# Nanobody substitutions against a TransThyretin-Related family domain

The target is a TransThyretin-Related family domain from Caenorhabditis elegans.

Target sequence: MTSWTFNFSTFAFLLILPITEGTTKFEFHGQLFCEKDNFNYQITIYEDDIYIDDKISHLPSVLSSSPHLYSATAIDNWDGFWNNFYDLYMIVTHNCTSNGKNKILTVSLGQYPVKDGDISSERNIFVNNAGIDTGDVIA

Starting nanobody, numbered sequentially along the chain: DVQLQASGGGSVQAGGSLRLSCVASQNISYLPVLGWYRQVPGSQRERVALILQDEIKYAGSVEGRFTISRDNAKNSIYLQMNNLKPEDSAVYYCRARRLDAYWGQGTQVTVSS

Structure prediction before any mutation:
Amino acid sequence: MTSWTFNFSTFAFLLILPITEGTTKFEFHGQLFCEKDNFNYQITIYEDDIYIDDKISHLPSVLSSSPHLYSATAIDNWDGFWNNFYDLYMIVTHNCTSNGKNKILTVSLGQYPVKDGDISSERNIFVNNAGIDTGDVIA
Amino acid sequence: DVQLQASGGGSVQAGGSLRLSCVASQNISYLPVLGWYRQVPGSQRERVALILQDEIKYAGSVEGRFTISRDNAKNSIYLQMNNLKPEDSAVYYCRARRLDAYWGQGTQVTVSS
């Protein structure tokens, strides 16, 4: 009677469950190529989803000076499979333009694994006159 | 604020075609993200097609059958739907985004066997 119970108790370790929740922190950094010594920009980061994309970061406006180094952060909490991927894009609203008016530049950021922890990625962006017109001035 | 008005839905037999239209209250040349979504009752609204500035994306289930387009002169976004299947039956919504998203009202598409 006792020999039967001991064998099954030692094999209860089969309850290894995969991690199904965590936080991914993104940090995109690099250079915004702009011919002006100074310009304003605002970055918003989205997750591109087959359902509805989510705004995962809405950063404050920045007055940028040469050499236009930037750092944009986003945080996402997840509770899915560990083999899922993020597909991200950002919208850069900026006045690095010949006429001083705003343009909206959409930049694909690529795919990233869903993992607990930090993801850092370098992305240099050509902003000089890039994007579509809005007619608005960055506030 | 952007107001969107979708139209062109209806009933069609499988294999047929429909063209959805969405008219914006503001100049769509200033809207960097334009799309069509669909929803079956009890399910999440899903993306069908997207214009992301110069990039066009389709859901895998509609690629090769559906075409998204824009006409800036008519301030309109279109979805041409060819070779329709019963599983394409849904309420279709147009959407535009700058920072915030703006939705049209739905237009029903019903595809019968």

All structures and binding changes here are computed by a model that assesses predicted interfaces, and none is measured.

## The CDR loops around target Y46, Y89 and I132

Q: What do L52→N in the binder's CDR2 and R97→M in its CDR3 do?

A: Predicted affinity falls, and the starting design is kept. Binder L52 rests against target Y89 and T106, while R97 lies along target Y46, hydrogen-bonds to it and forms a salt bridge with target D53. The candidate cannot be placed reliably, so its contacts are unknown. Losing either the hydrophobic surface or the positive charge could be the cause.

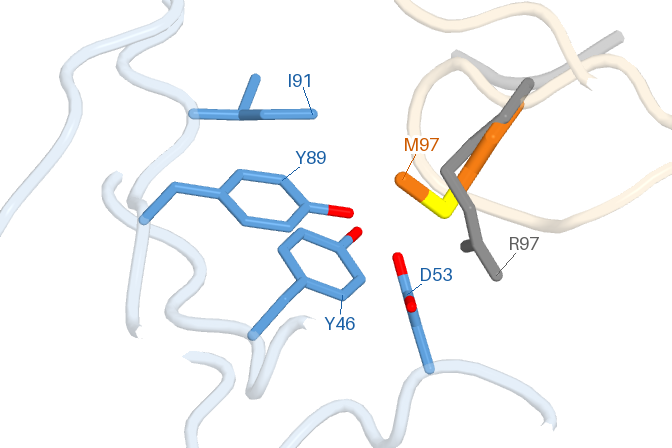
R97→M, with the old side chain in gray, the new one in orange and target Y46, D53, Y89 and I91 in blue. Dashes in these pictures mark polar contacts in a single prediction; the text counts only contacts that most of the models share.

Q: What if R97→M is paired with Y30→G in CDR1?

A: This also lowers predicted affinity. Glycine removes the ring that binder Y30 lays against target D133 and T134, and methionine cannot pair with target D53. With the binding geometry uncertain, neither substitution can be singled out.

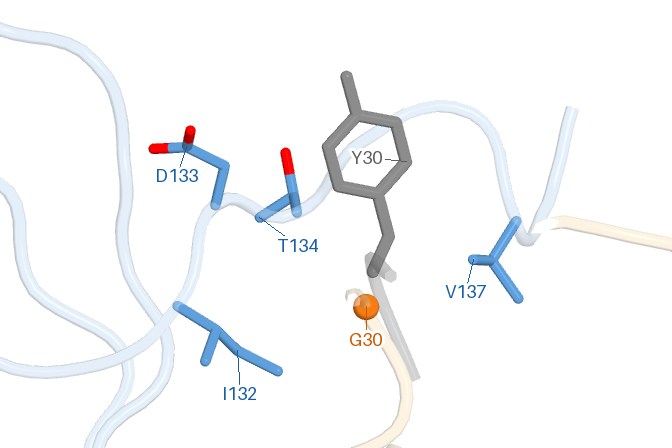
Y30→G beside target I132, D133, T134 and V137.

Q: How does Y30→G fare alongside A101→P in CDR3?

A: Predicted affinity rises, and both substitutions enter the best design so far. Binder G30 only grazes target I104, I132 and D133, and position 101 has no lasting contact before or after. Elsewhere, binder Q53 gains a hydrogen bond to target T106, as does R97 to target Y89. Flexible glycine or rigid proline may help the loops settle into place.

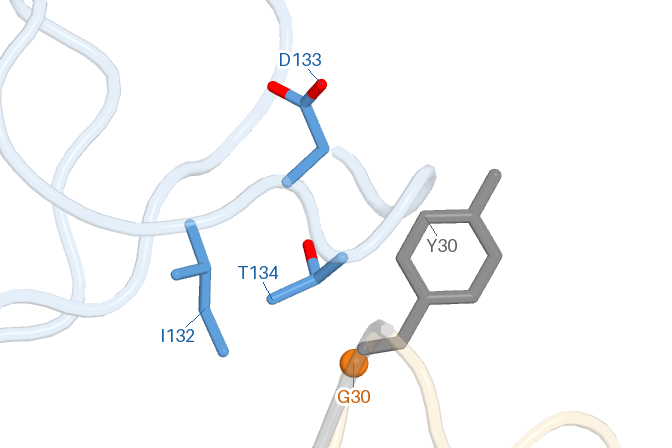
Y30→G near target I132, D133 and T134.

Q: What follows from V33→I in CDR1 together with R97→M?

A: Predicted affinity falls, so neither is kept. Binder V33 lightly brushes target Y89 and I91, and isoleucine adds bulk there. Methionine cannot reproduce arginine's polar bonds to target Y46, Y89 and D53, a plausible cost, though no dependable structure confirms it.

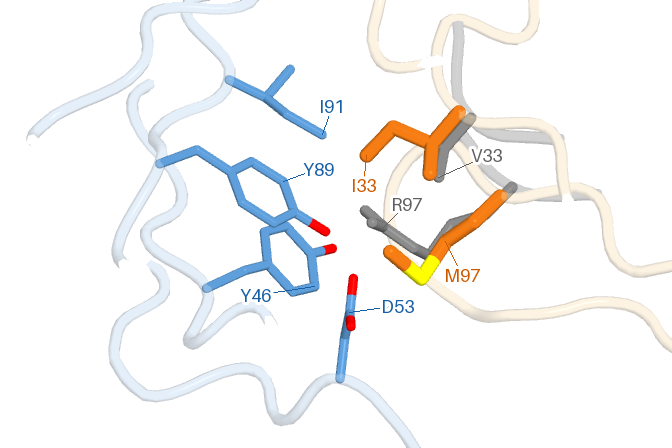
R97→M and V33→I with target Y46, D53, Y89 and I91.

Q: What about R97→Q combined with L52→V?

A: The pair brings a large fall in predicted affinity and is dropped. Glutamine can hydrogen-bond but has no charge to offer target D53, and valine has less reach than leucine toward target Y89 and T106. Either could matter, since the model settles on no clear arrangement.

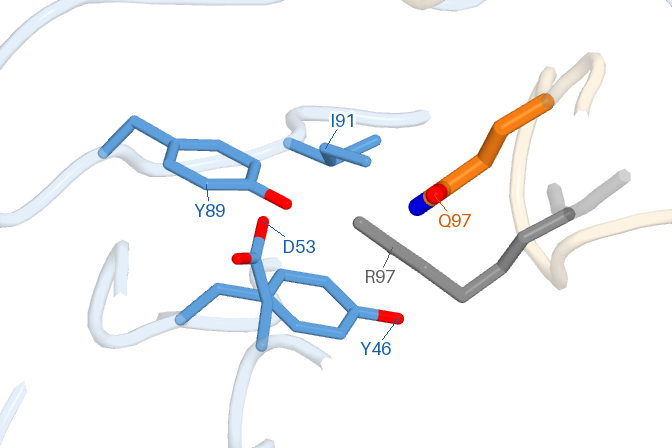
R97→Q beside target Y46, D53, Y89 and I91.

Q: How do L31→F in CDR1 and L52→N affect the binder?

A: Predicted affinity falls steeply, even with R97 intact, and the candidate is set aside. Binder L31 only skims target I132, whereas L52 covers target Y89 and T106. Polar asparagine may suit that patch poorly, but the new contacts are unresolved and phenylalanine could contribute.

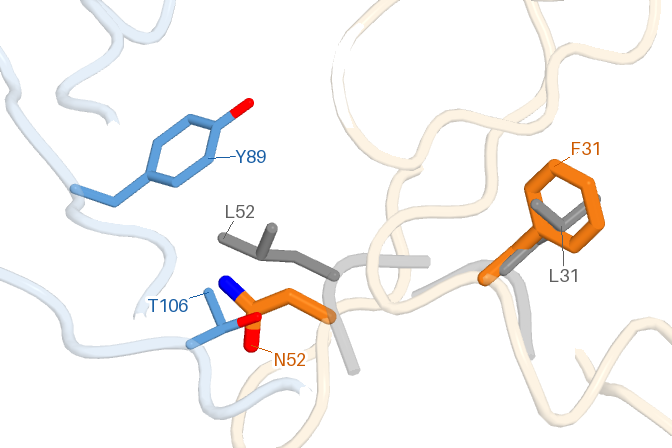
L52→N and L31→F, shown with target Y89 and T106.

## The target strands carrying T44, I91 and T106

Q: What happens with Q53→R in CDR2 and L99→K in CDR3?

A: There is a sharp fall in predicted affinity, and neither carries forward. Binder Q53 hydrogen-bonds to the backbone and side chain of target T106. Binder L99 sits against target T44 and I91, with its backbone bonded to target Y46. Long, charged side chains may fit these sites badly, although the candidate's placement is too uncertain to tell.

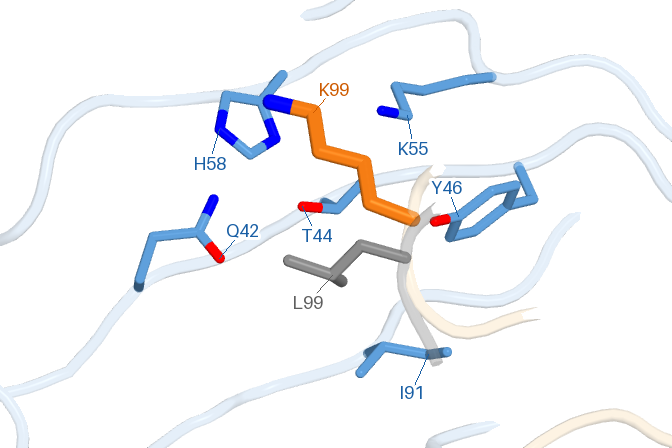
L99→K, laid onto the earlier design's pose, with target T44, Y46, K55 and I91.

Q: What does L99→Y do in combination with V33→I?

A: Predicted affinity falls far below that of the best design so far. Both substitutions enlarge side chains near target I91, so crowding is possible, but there is no trustworthy complex to show it.

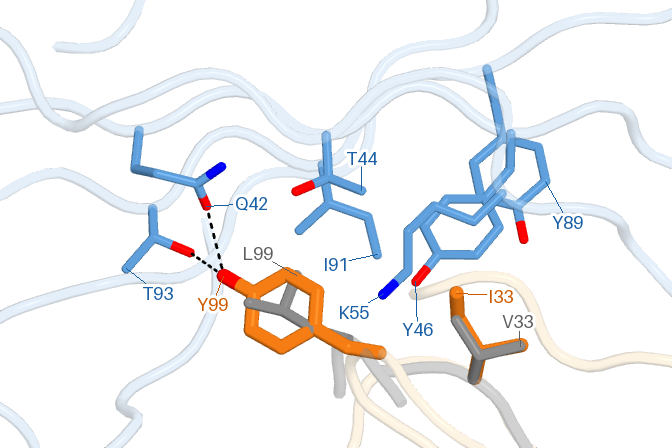
L99→Y and V33→I near target T44, Y46, Y89 and I91.

## The edges near target D48, I104 and I132

Q: How does L31→F fare with L50→V in CDR2?

A: Predicted affinity rises, making this the best design so far. Binder F31 skims target I132 just as leucine does, and V50 gives up a faint contact with target D48. These contacts do not explain the gain. F31 is tolerated here, which hints that L52→N is the costly part of its earlier pairing.

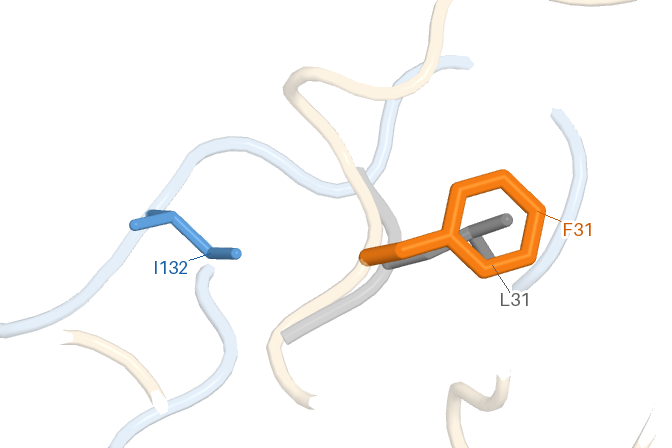
L31→F next to target I132.

Q: With F31 and V50 in place, what do V33→I and R97→M do?

A: They lower predicted affinity greatly and are discarded. Binder V33 hardly meets target Y89, while R97 engages target Y46, D53 and Y89. Arginine therefore seems the greater loss, though the new interface cannot be modelled with confidence.

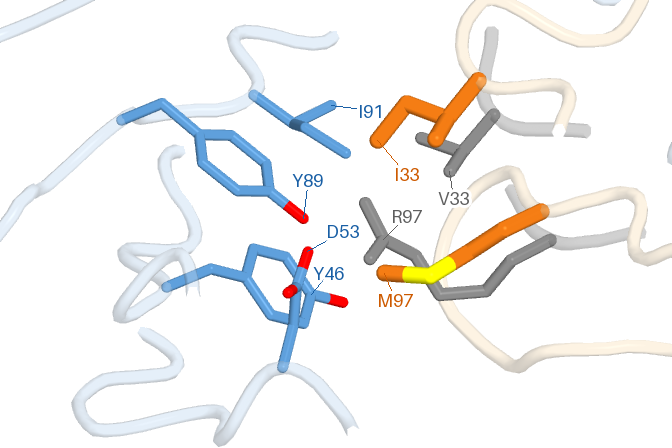
R97→M and V33→I among target Y46, D53, Y89 and I91.

Q: What is the effect of Q53→G with R98→Q in CDR3?

A: Predicted affinity falls, and the binder keeps Q53 and R98. Glycine loses the hydrogen bonds to target T106. Binder Q98 retains arginine's contact with target I104 and bonds to the backbone of target T134, while binder Q26 and P32 pick up target I138 and I91, respectively. However, binder L99 loses its bond to target Y46, and D100 its salt bridge to target K55. The losses appear to outweigh the gains.

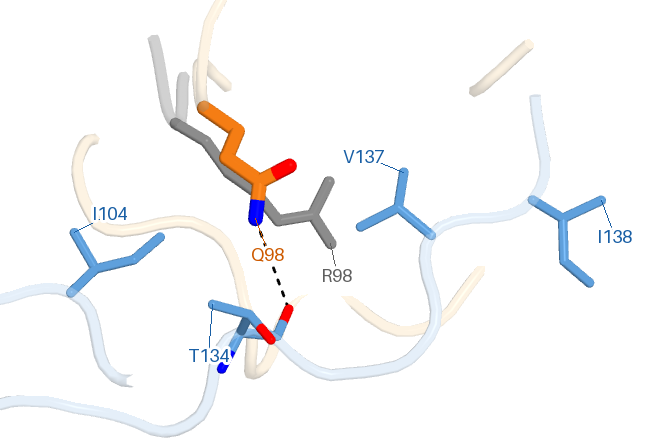
R98→Q with target I104, T134, V137 and I138.

Q: What if the binder takes tyrosines through G30→Y and L99→Y?

A: The result is a fall in predicted affinity, and neither stays. Binder Y30 again lies against target D133 and T134. Y99 reaches target I104 and hydrogen-bonds to target D136, but gives up leucine's contacts with target I91 and Y46. The salt bridge from binder D100 to target K55 also disappears, suggesting that CDR3 shifts out of its seat.

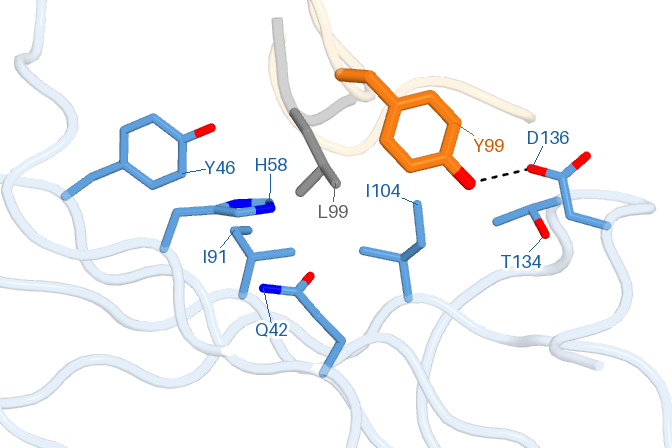
L99→Y amid target Y46, I91, I104 and D136.

Q: How does the binder respond to S29→G and P32→Q in CDR1?

A: Predicted affinity falls heavily, leaving the best design so far unchanged. Binder S29 is peripheral, near target I132 and D133, but P32 nestles against target I104 and I132. Glutamine may match these isoleucines poorly, and both substitutions could loosen the loop. No reliable bound structure is available to check this.

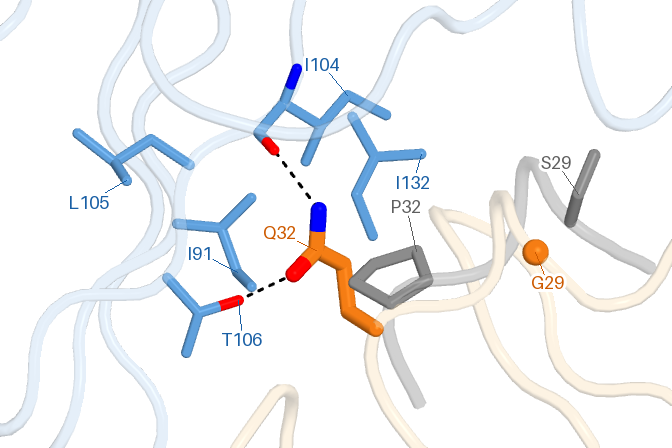
P32→Q and S29→G near target I91, I104, T106 and I132.

## CDR3 and its neighbours over target T44, Y46 and D53

Q: What comes of R95→T and L99→I, both in CDR3?

A: Predicted affinity rises, and both are carried forward. Binder T95 gives up arginine's salt bridge to target D53 and makes no lasting contact. I99 preserves the backbone bond to target Y46 and leans on target T44 instead of I91, which binder P32 now reaches. Better hydrophobic fit may explain the gain, but the two substitutions are not tested apart.

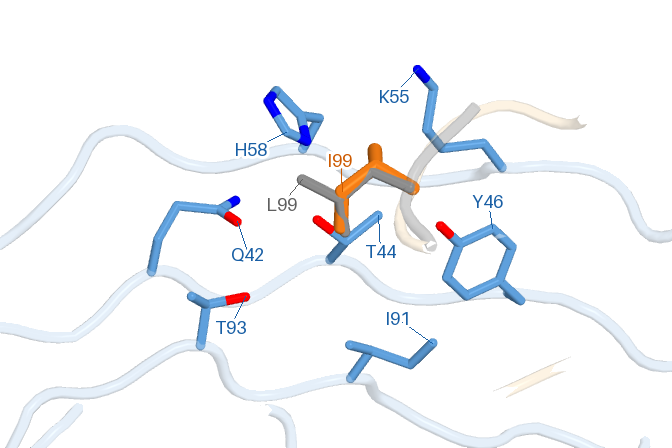
L99→I with target T44, Y46, K55 and I91.

Q: What do V33→I and R97→M do once T95 and I99 are present?

A: Predicted affinity falls by a wide margin, and the pair is rejected. Binder V33 has no regular target contact here, while replacing R97 removes the remaining salt bridge to target D53. That is a likely cost, although the candidate's position on the target is unclear.

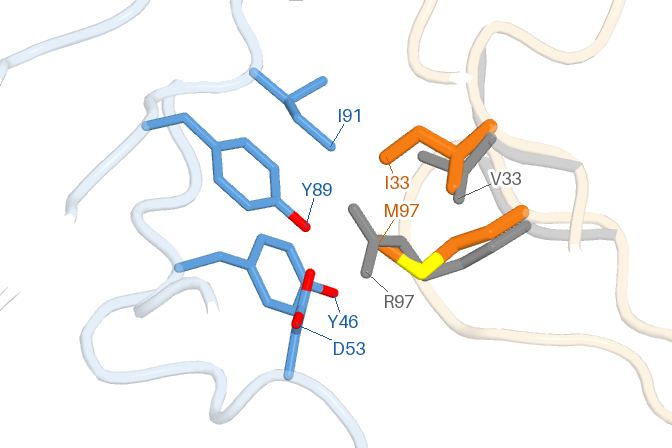
R97→M and V33→I beside target Y46, D53, Y89 and I91.

Q: And L52→N with R97→M on this same design?

A: A large fall in predicted affinity rules out this candidate. Binder N52 hydrogen-bonds to target T106 but loses leucine's packing. M97 lies against target Y46 and Y89 without arginine's salt bridge or hydrogen bond. Packing also lapses between binder P32 and target I91, and between binder Q53 and target T106. The replacement contacts apparently do not compensate.

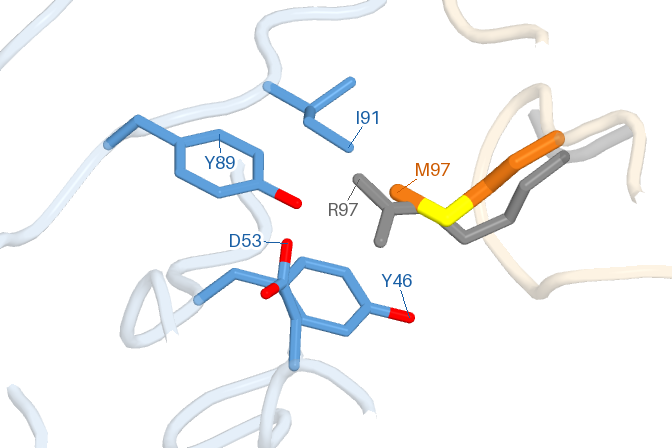
R97→M among target Y46, D53, Y89 and I91.

Q: What happens when G30→Y and I99→L restore the starting residues at these positions?

A: Predicted affinity falls, so G30 and I99 remain. Binder Y30 covers target D133, T134 and G135. L99 keeps the backbone bond to target Y46 but moves from target T44 to I91, and binder P32 loses its contact there. This fits the idea that isoleucine leaves room for P32, though tyrosine may share responsibility.

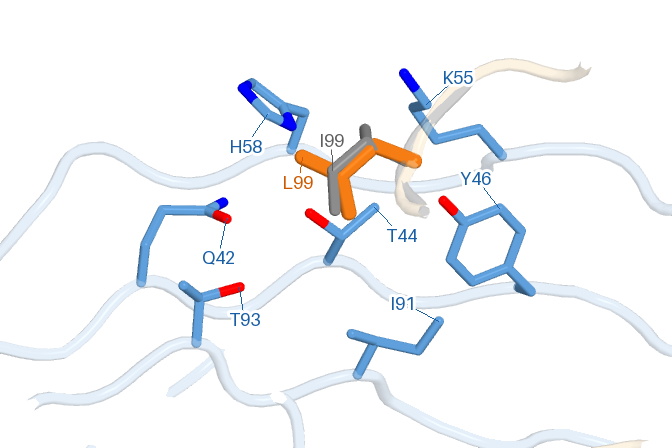
I99→L near target T44, Y46, K55 and I91.

## The whole interface

The best design overall carries Y30→G, L31→F, L50→V, R95→T, L99→I and A101→P. Its predicted affinity is far above that of the start, and its interface is modelled with moderate confidence.

Final sequence: DVQLQASGGGSVQAGGSLRLSCVASQNISGFPVLGWYRQVPGSQRERVAVILQDEIKYAGSVEGRFTISRDNAKNSIYLQMNNLKPEDSAVYYCTARRIDPYWGQGTQVTVSS

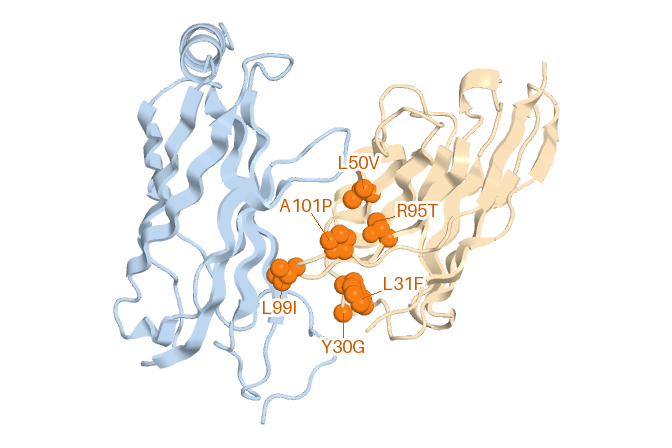
The final complex, with the target in pale blue, the binder in pale orange and side chains that differ from the start as orange spheres.

The predictions favor arginine at binder position 97, where its length and charge serve target Y46, Y89 and D53 together. They favor hydrophobic L52 against target Y89 and T106, hydrogen-bonding Q53 at target T106, and compact P32 among target I91, I104 and I132. At binder position 99 they favor an aliphatic side chain, with isoleucine in the best design, along with an intact backbone bond to target Y46 and the neighbouring salt bridge from D100 to target K55. Substitutions always come in pairs here, so each preference is an inference.

Other contacts persist without being tested. Binder R47 and K57 pair with target D48, binder Y37 and W103 meet target I52, and binder Q44 and E46 lie against target Y51.

The predictions disfavor candidates that neutralize binder position 97, put asparagine or valine at 52, replace P32 or Q53, or place lysine or tyrosine at 99. V33→I appears only in losing pairs, so its own effect is unknown. Extra contact at the rim, such as binder Y30 provides, is no assurance of higher predicted affinity: the favored designs keep the central contacts and adjust the loops around them.